Minibinder variants against a bacterial AMP-binding enzyme C-terminal domain

The binder covered a target surface made of strands, a neighbouring helix and loops, where aromatic and aliphatic side chains lay among charged ones. The target was a bacterial AMP-binding enzyme C-terminal domain-containing protein, and the binder had 64 residues. All structures and changes in binding were computed, not measured.

Target sequence: MMAKIKQGNEIWHRMGDLGWRDKKGRIWFCGRKSHRVITKDITLFTIPCEAIFNDHPKVFRSALVGVGPHKNKKPAICIELIDKNQKINKKDLTSELLEIANQNEMTKNIVTVMYHKSFPVDIRHNSKIFREKLAAWAEKKLR

Starting binder: QRRPVSNIMFDPEKGILTFRFVGDKQKYEIPYSELGLTSDIDELLAFADNALIDEDLPLRPVPQ

Modelled complex:
């Protein structure tokens, strides 16, 4: 059983987990290999992209999914709001989130923001997000 | 209470990890040893995949 981290863009996979090692030797958890979004041009890793959106004060959590055909997925960032009952202007929030995305090299290709009332989670596995279910939901909504 | 976490980073030089609780903007740090972990990269990534952290541990808030 082996894992390795590459300098600058290291992909480390043991049991499907990915990590990235920065120049200071710090290790950033990047999510599972199976959840990465492979677009026509680039590959997006879930946790680092989601971390950028998770900083927004109105975001409870976010999940990056891919929609569309294999090898040509388009990234969509799914948002669960902190206050599900608060009336908010989603057009304005989407503009704020897309501005944040555009300012970061990892997320600048994310141009689709979607809102989900409550992410499907696997309570038997520490409330992990069912990303496959969320991706299927996003696919249907965008048709 | 043990809560799911996000934004996990490990610092092997300091022997700590940093994280946020899901839904919370405050970043925290804690030494690996408080979680029963070592500096083994495989162990750390396996922990991170399904991490729950007890909010009653001696967590150190990291300034924003």
């Amino acid at each position: 059983m082996m894992a390795k981290i590459k300098q600058g863009n290291e992909i480390w996979h043991r049991m499907g987990d990915l990590g990235w090692r920065d120049k200071k030797g710090r290790i950033w958890f990047c999510g599972r290999k199976s959840h990465r979004v492979i677009t026509k041009d680039i590959t997006l890793f879930t946790i680092p992209c989601e971390a950028i959106f998770n900083d927004h004060p109105k975001v409870f959590r976010s999940a990056l999914v891919g929609v569309g055909p294999h090898k040509n997925k388009k990234p969509a960032i799914c948002i669960e709001l902190i206050d599900k009952n608060q009336k908010i202007n989603k057009k304005d929030l989407t503009s704020e989130l897309l501005e944040i995305a555009n300012q970061n090299e990892m997320t600048k290709n994310i141009v689709t923001v979607m809102y989900h009332k409550s992410f499907p989670v696997d309570i038997r596995h520490n409330s992990k997000i069912f990303r496959e279910k969320l991706a299927a939901w996003a696919e249907k909504k965008l048709r | 209470q043990r809560r799911p976490v996000s934004n996990i980073m490990f610092d092997p030089e300091k022997g700590i990890l940093t994280f946020r609780f899901v839904g919370d903007k405050q970043k925290y740090e804690i030494p690996y040893s408080e979680l029963g972990l070592t500096s083994d990269i495989d162990e750390l990534l396996a922990f991170a995949d399904n991490a729950l952290i007890d909010e009653d541990l001696p967590l150190r808030p990291v300034p924003q």

The first candidate was D11P/I41M/D42Q/A48V. Binder strand residue Asp11 had rested on target Arg26. In the binder's helix, Ile41 had touched target Trp12 and Ile27, Asp42 had paired with target Arg14, and Ala48 had met target Phe29. When these replacements were introduced, predicted binding declined sharply. No reliable pose emerged, so contacts could not explain the loss.

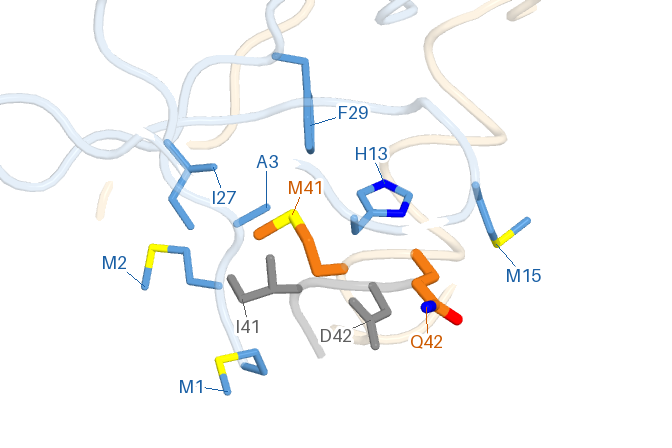
I41M/D42Q near target Met15, Ile27 and Phe29, with old side chains gray, new ones orange and target residues blue. These views use one predicted model apiece and draw its polar contacts as dashes; only those that persist from model to model count as bonds in the text.

I41M/A48T changed the helix positions facing target Trp12, Ile27 and Phe29. Applied to the starting binder, it lowered computed binding. Binder Met41 also reached target Arg14, and binder Thr48 stayed on target Phe29, but binder Asp49 lost that ring. The longer or branched side chains may have seated the helix less well.

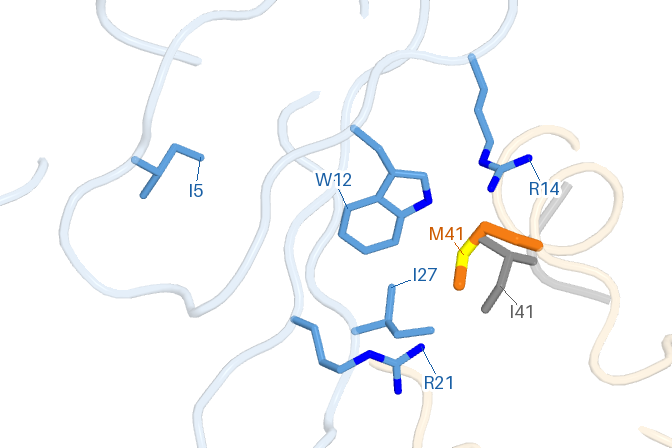
I41M near target Trp12, Arg14 and Ile27.

D11M/K25P/D42E/A48M altered the partners of target Arg26, Arg14 and Phe29, along with binder loop residue Lys25, which had hydrogen-bonded to the backbone of target Asn54, His56 and Val59. Carrying it, the binder was predicted to bind far worse than the start. Its placement was uncertain. Proline cannot donate lysine's hydrogen bonds, which was one possible cause.

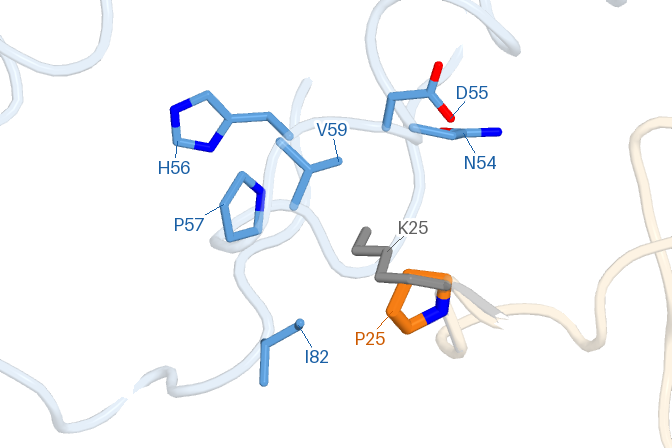
K25P laid onto the earlier pose, near target Asn54, His56 and Val59.

D49R replaced a helix aspartate that had formed salt bridges with target Arg32 and Lys128 but sat close to target Asp17. Grafting it onto the start improved the modelled grip, giving a new best design so far. Binder Arg49 formed a salt bridge with target Asp17. Turning that repulsion into attraction apparently outweighed both the lost bridges and the nearby positive charge of target Arg32.

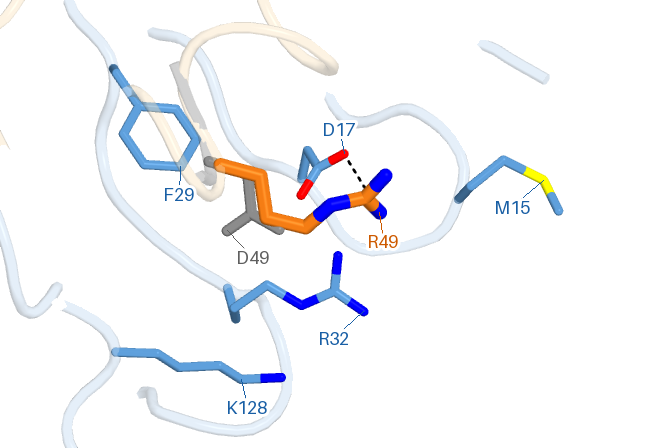
D49R among target Asp17, Arg32 and Lys128.

P4T/K25F/L45F/A46N changed binder Lys25 and three other residues: Pro4 had touched target Ser127, Leu45 had lain on target Leu18 and Gly19, and Ala46 had grazed target Asp17. The predicted verdict was strongly destabilizing for binding. Binder Phe45 also reached target Arg14 and Ile27, but binder Phe25 found no lasting partner and binder Ile8 lost its backbone bond to target Phe29. The added packing probably could not repay the lost hydrogen bonds.

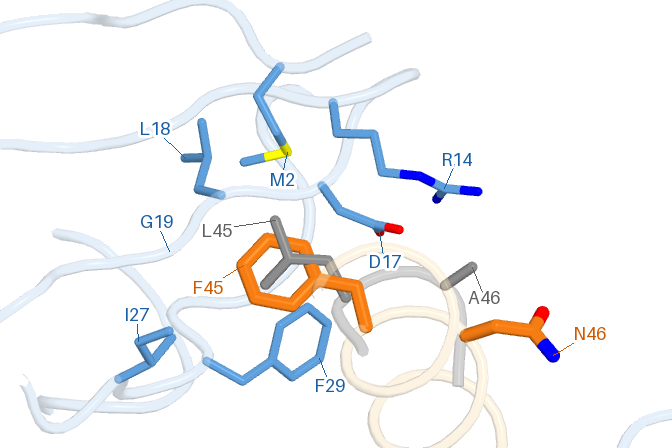
L45F/A46N near target Asp17, Leu18 and Gly19.

F10L/R20Q/L45Q/R49K replaced binder Phe10, which had packed against target Ile27, binder Leu45 on target Leu18 and Gly19, and the arginines paired with target Asp55 and Asp17. When it was introduced, expected binding fell steeply. No trustworthy complex resulted, and the cost could not be assigned to any one replacement.

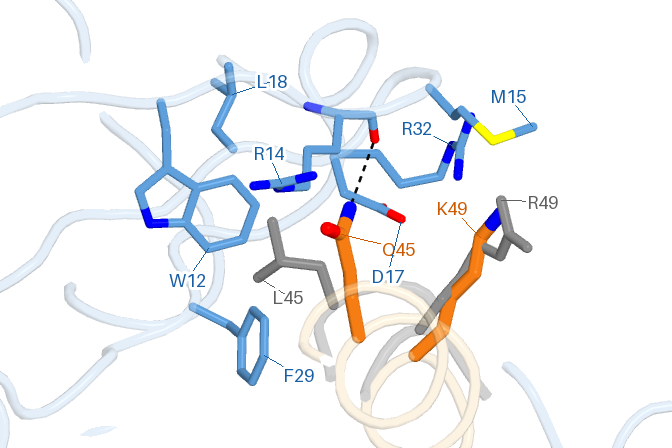
L45Q/R49K near target Asp17, Leu18 and Arg32.

P12L/R49D/L52R/P63K reverted binder Arg49, the partner of target Asp17. Binder Pro12 had brushed target Gly25 to Ile27, binder Leu52 had skimmed target His125 and Ser127, and binder Pro63 had no stable contact. With these applied, computed binding went far down. Binder Leu12 and Arg52 met target Ile27 and Asn126, respectively, but binder Phe10 lost its packing. Renewed repulsion between binder Asp49 and target Asp17 probably contributed.

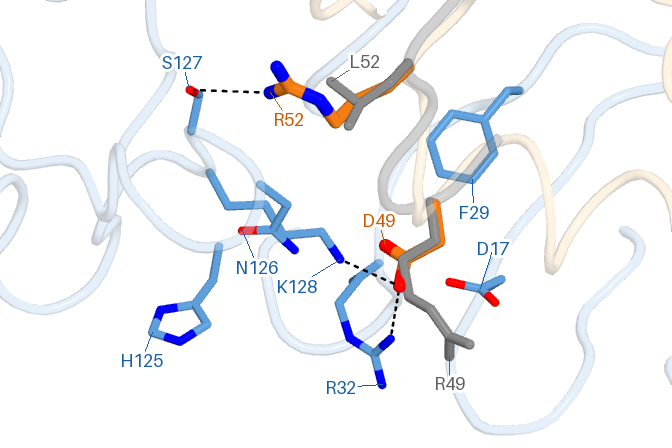
R49D/L52R near target Asp17, Arg32 and Asn126.

S6Y/N7H/I41V/L52I changed binder Asn7 and Ile41, which had packed against target Ala51 and Ile27, and binder Ser6 and Leu52, which had only grazed target Asn54 and the His125 loop. This candidate was predicted to bind better and became the best design so far. Binder Tyr6 settled on target Asn54, binder His7 added target Trp28, binder Ile52 met target Asn126, and binder Val41 kept target Ile27. Broader packing likely helped, though no replacement was isolated.

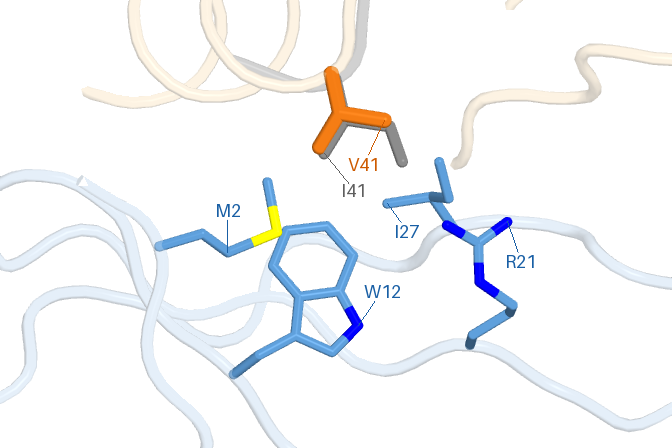
I41V near target Trp12, Arg21 and Ile27.

D24S/Y32F changed two loop residues without lasting target contact. Grafting it on improved the predicted grip, and both replacements were carried forward. Neither new residue engaged the target, while binder His7 traded packing on target Trp28 for a hydrogen bond to target Asn54. The benefit was presumably indirect.

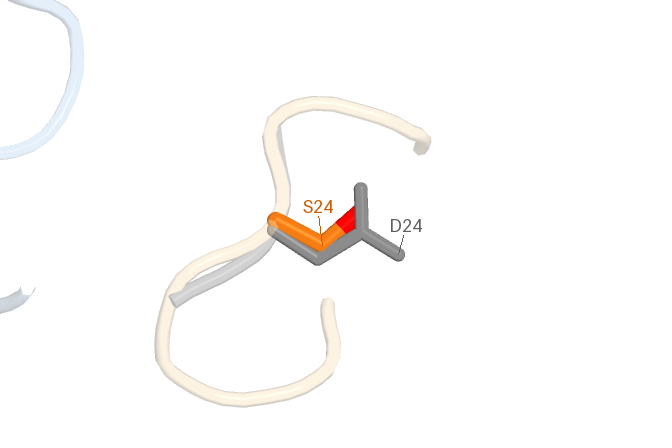
D24S, with no target residue close enough to draw.

Y6R/F10Y/K25A/L45F altered binder Tyr6 on target Asn54, binder Phe10 on target Ile27, the backbone-binding Lys25 and the now loosely seated Leu45. The computed effect on binding was strongly destabilizing. Binder Arg6 paired with target Glu50 but approached target Arg131, binder Tyr10 kept the old contacts, and binder Phe45 packed more widely. Binder Ala25 lost contact, and Val41 and Arg49 lost their packing, suggesting both a missing anchor and a disturbed helix.

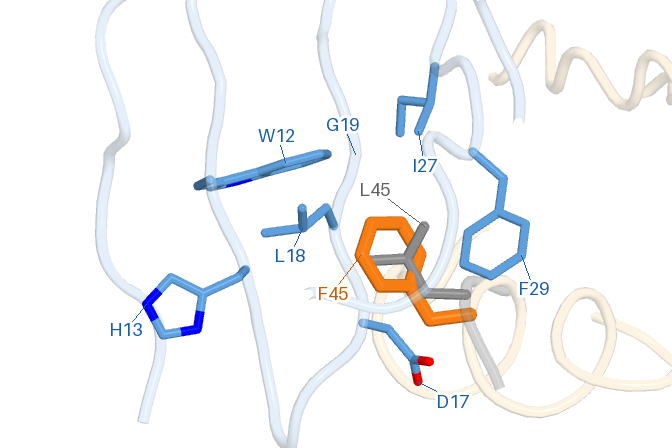
L45F near target Leu18, Gly19 and Ile27.

E55G removed a loop glutamate that had no regular target partner. When it was introduced, modelled binding declined. Binder Gly55 brushed target His125 and Asn126, while binder Ile52 lost its packing on Asn126 and binder His7 its hydrogen bond. A more flexible loop may have unsettled the adjacent strand.

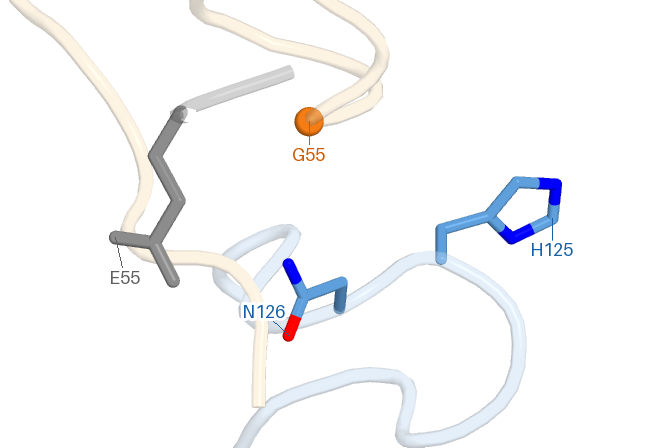
E55G near target His125 and Asn126, with the old binder laid onto the new pose.

V22A/N50I changed binder Val22, which had packed against target Phe60 and Arg61, and binder Asn50, which had a backbone hydrogen bond with target Asn126. With this pair of loop replacements applied, predicted binding went down sharply. Binder Ala22 kept only target Phe60, and binder Ile50 lacked the hydrogen bond. Either loss could have mattered.

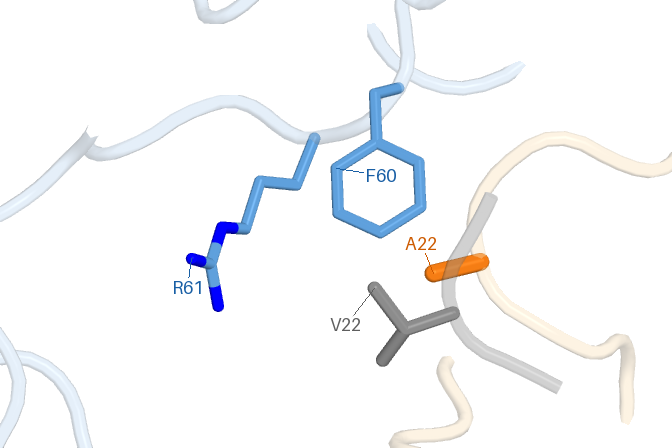
V22A beside target Phe60 and Arg61.

N50D placed a charge at the same position bonded to target Asn126. Carrying it, the binder was expected to bind about like the best design so far, and it was not kept. Binder Asp50 preserved the backbone bond and added a salt bridge to target Lys128. The cost of desolvating the charges may have cancelled the gain.

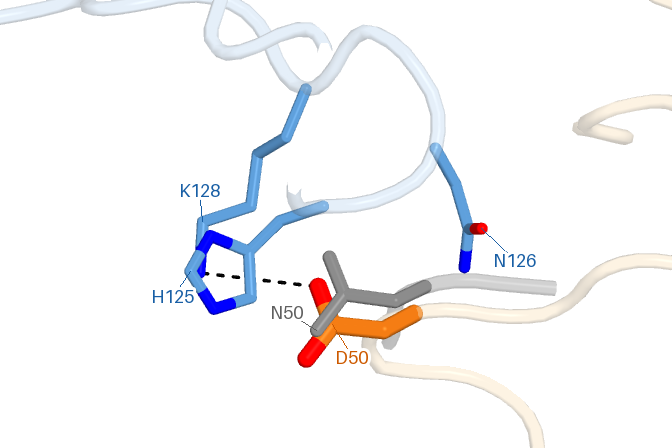
N50D near target His125, Asn126 and Lys128.

Y28R/E55G changed a strand tyrosine and the loop glutamate, neither in sustained contact with the target. Grafting it on loosened the computed grip. Binder Arg28 found no partner and Gly55 only grazed the target, while binder Ile52 lost its packing and His7 its hydrogen bond. The same losses had followed E55G alone, suggesting a similar indirect effect.

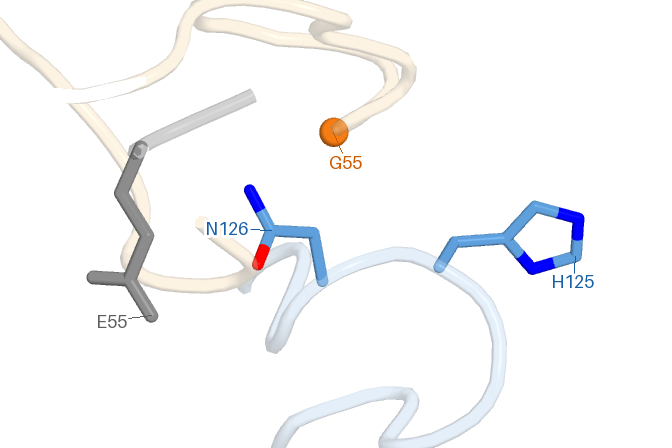
E55G beside target His125 and Asn126, with the old binder superimposed on the new pose.

Y28R was then tried alone, again replacing a tyrosine outside the interface. The predicted verdict was destabilizing for binding. Binder Arg28 made no lasting contact, but the pose shifted: binder Gly23 lost its backbone bond to target Phe60, and binder Val22 left target Arg61. The tyrosine may have supported that loop from within the binder.

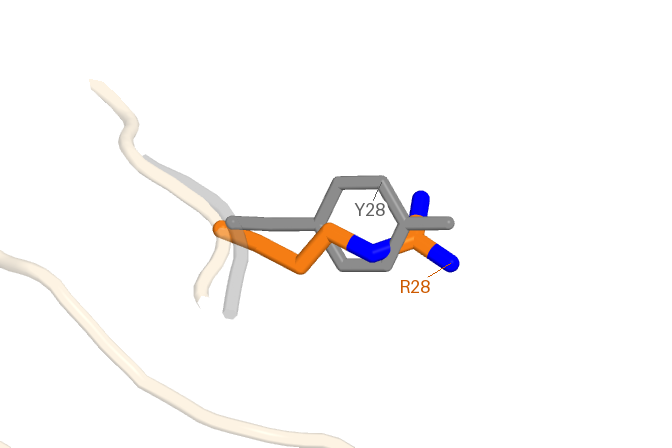
Y28R, with no target residue near enough to show.

K14R/Y28R combined that replacement with one at a loop lysine that also lacked a target partner. When both were introduced, expected binding declined greatly. Neither arginine engaged the target, yet binder His7, Gly23 and Lys25 lost hydrogen bonds to target Asn54, Phe60 and His56, respectively. The contacts did not show how K14R deepened the loss.

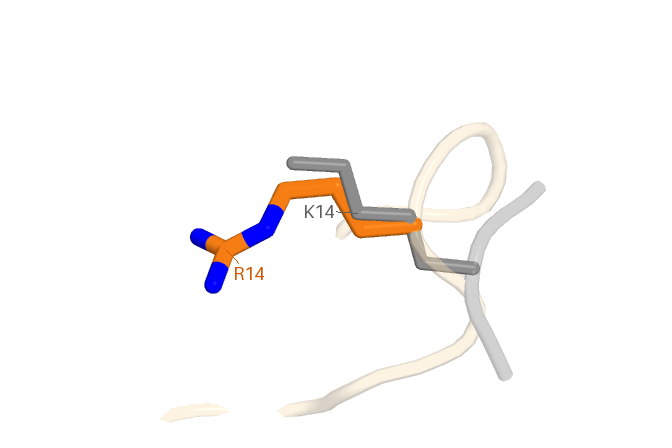
K14R, with no target residue in drawing range.

The best design overall carried S6Y/N7H/D24S/Y32F/I41V/D49R/L52I. It was predicted to bind far better than the start, with a confidently modelled interface.

Final binder: QRRPVYHIMFDPEKGILTFRFVGSKQKYEIPFSELGLTSDVDELLAFARNAIIDEDLPLRPVPQ

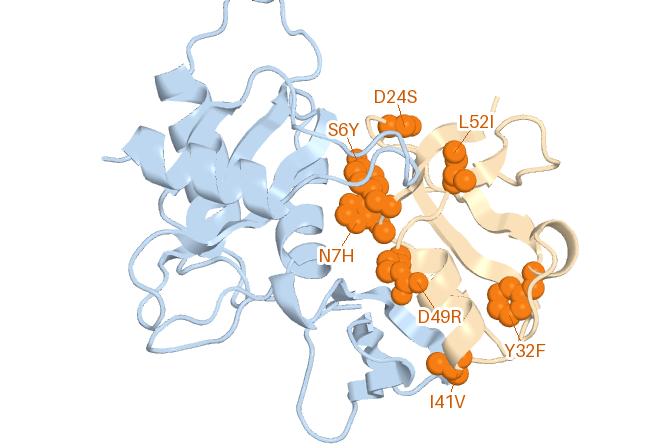
The final complex, with the target pale blue, the binder pale orange and side chains differing from the start as orange spheres.

The predictions favored a binder that paired its backbone at Ile8, Phe10 and Gly23 with target Phe29, Ile27 and Phe60. The clearest side-chain preference was arginine over aspartate at binder position 49, facing target Asp17. Grouped replacements also pointed to lysine at binder position 25 for bonding to the target backbone, valine at 22 against target Phe60 and Arg61, aromatic rings at 6 and 7 along the target helix, and isoleucine at 52 on target Asn126. The favored design kept binder Arg20 paired with target Asp55 and compact aliphatic residues at 41 and 48, while position 50 accepted asparagine or aspartate.

The predictions disfavored arginine at binder position 28 and glycine at 55, although the original residues made no lasting target contact. Every candidate that replaced binder Lys25, Leu45 or Ala48 was also predicted to bind worse, but each carried other replacements, so those warnings were less certain.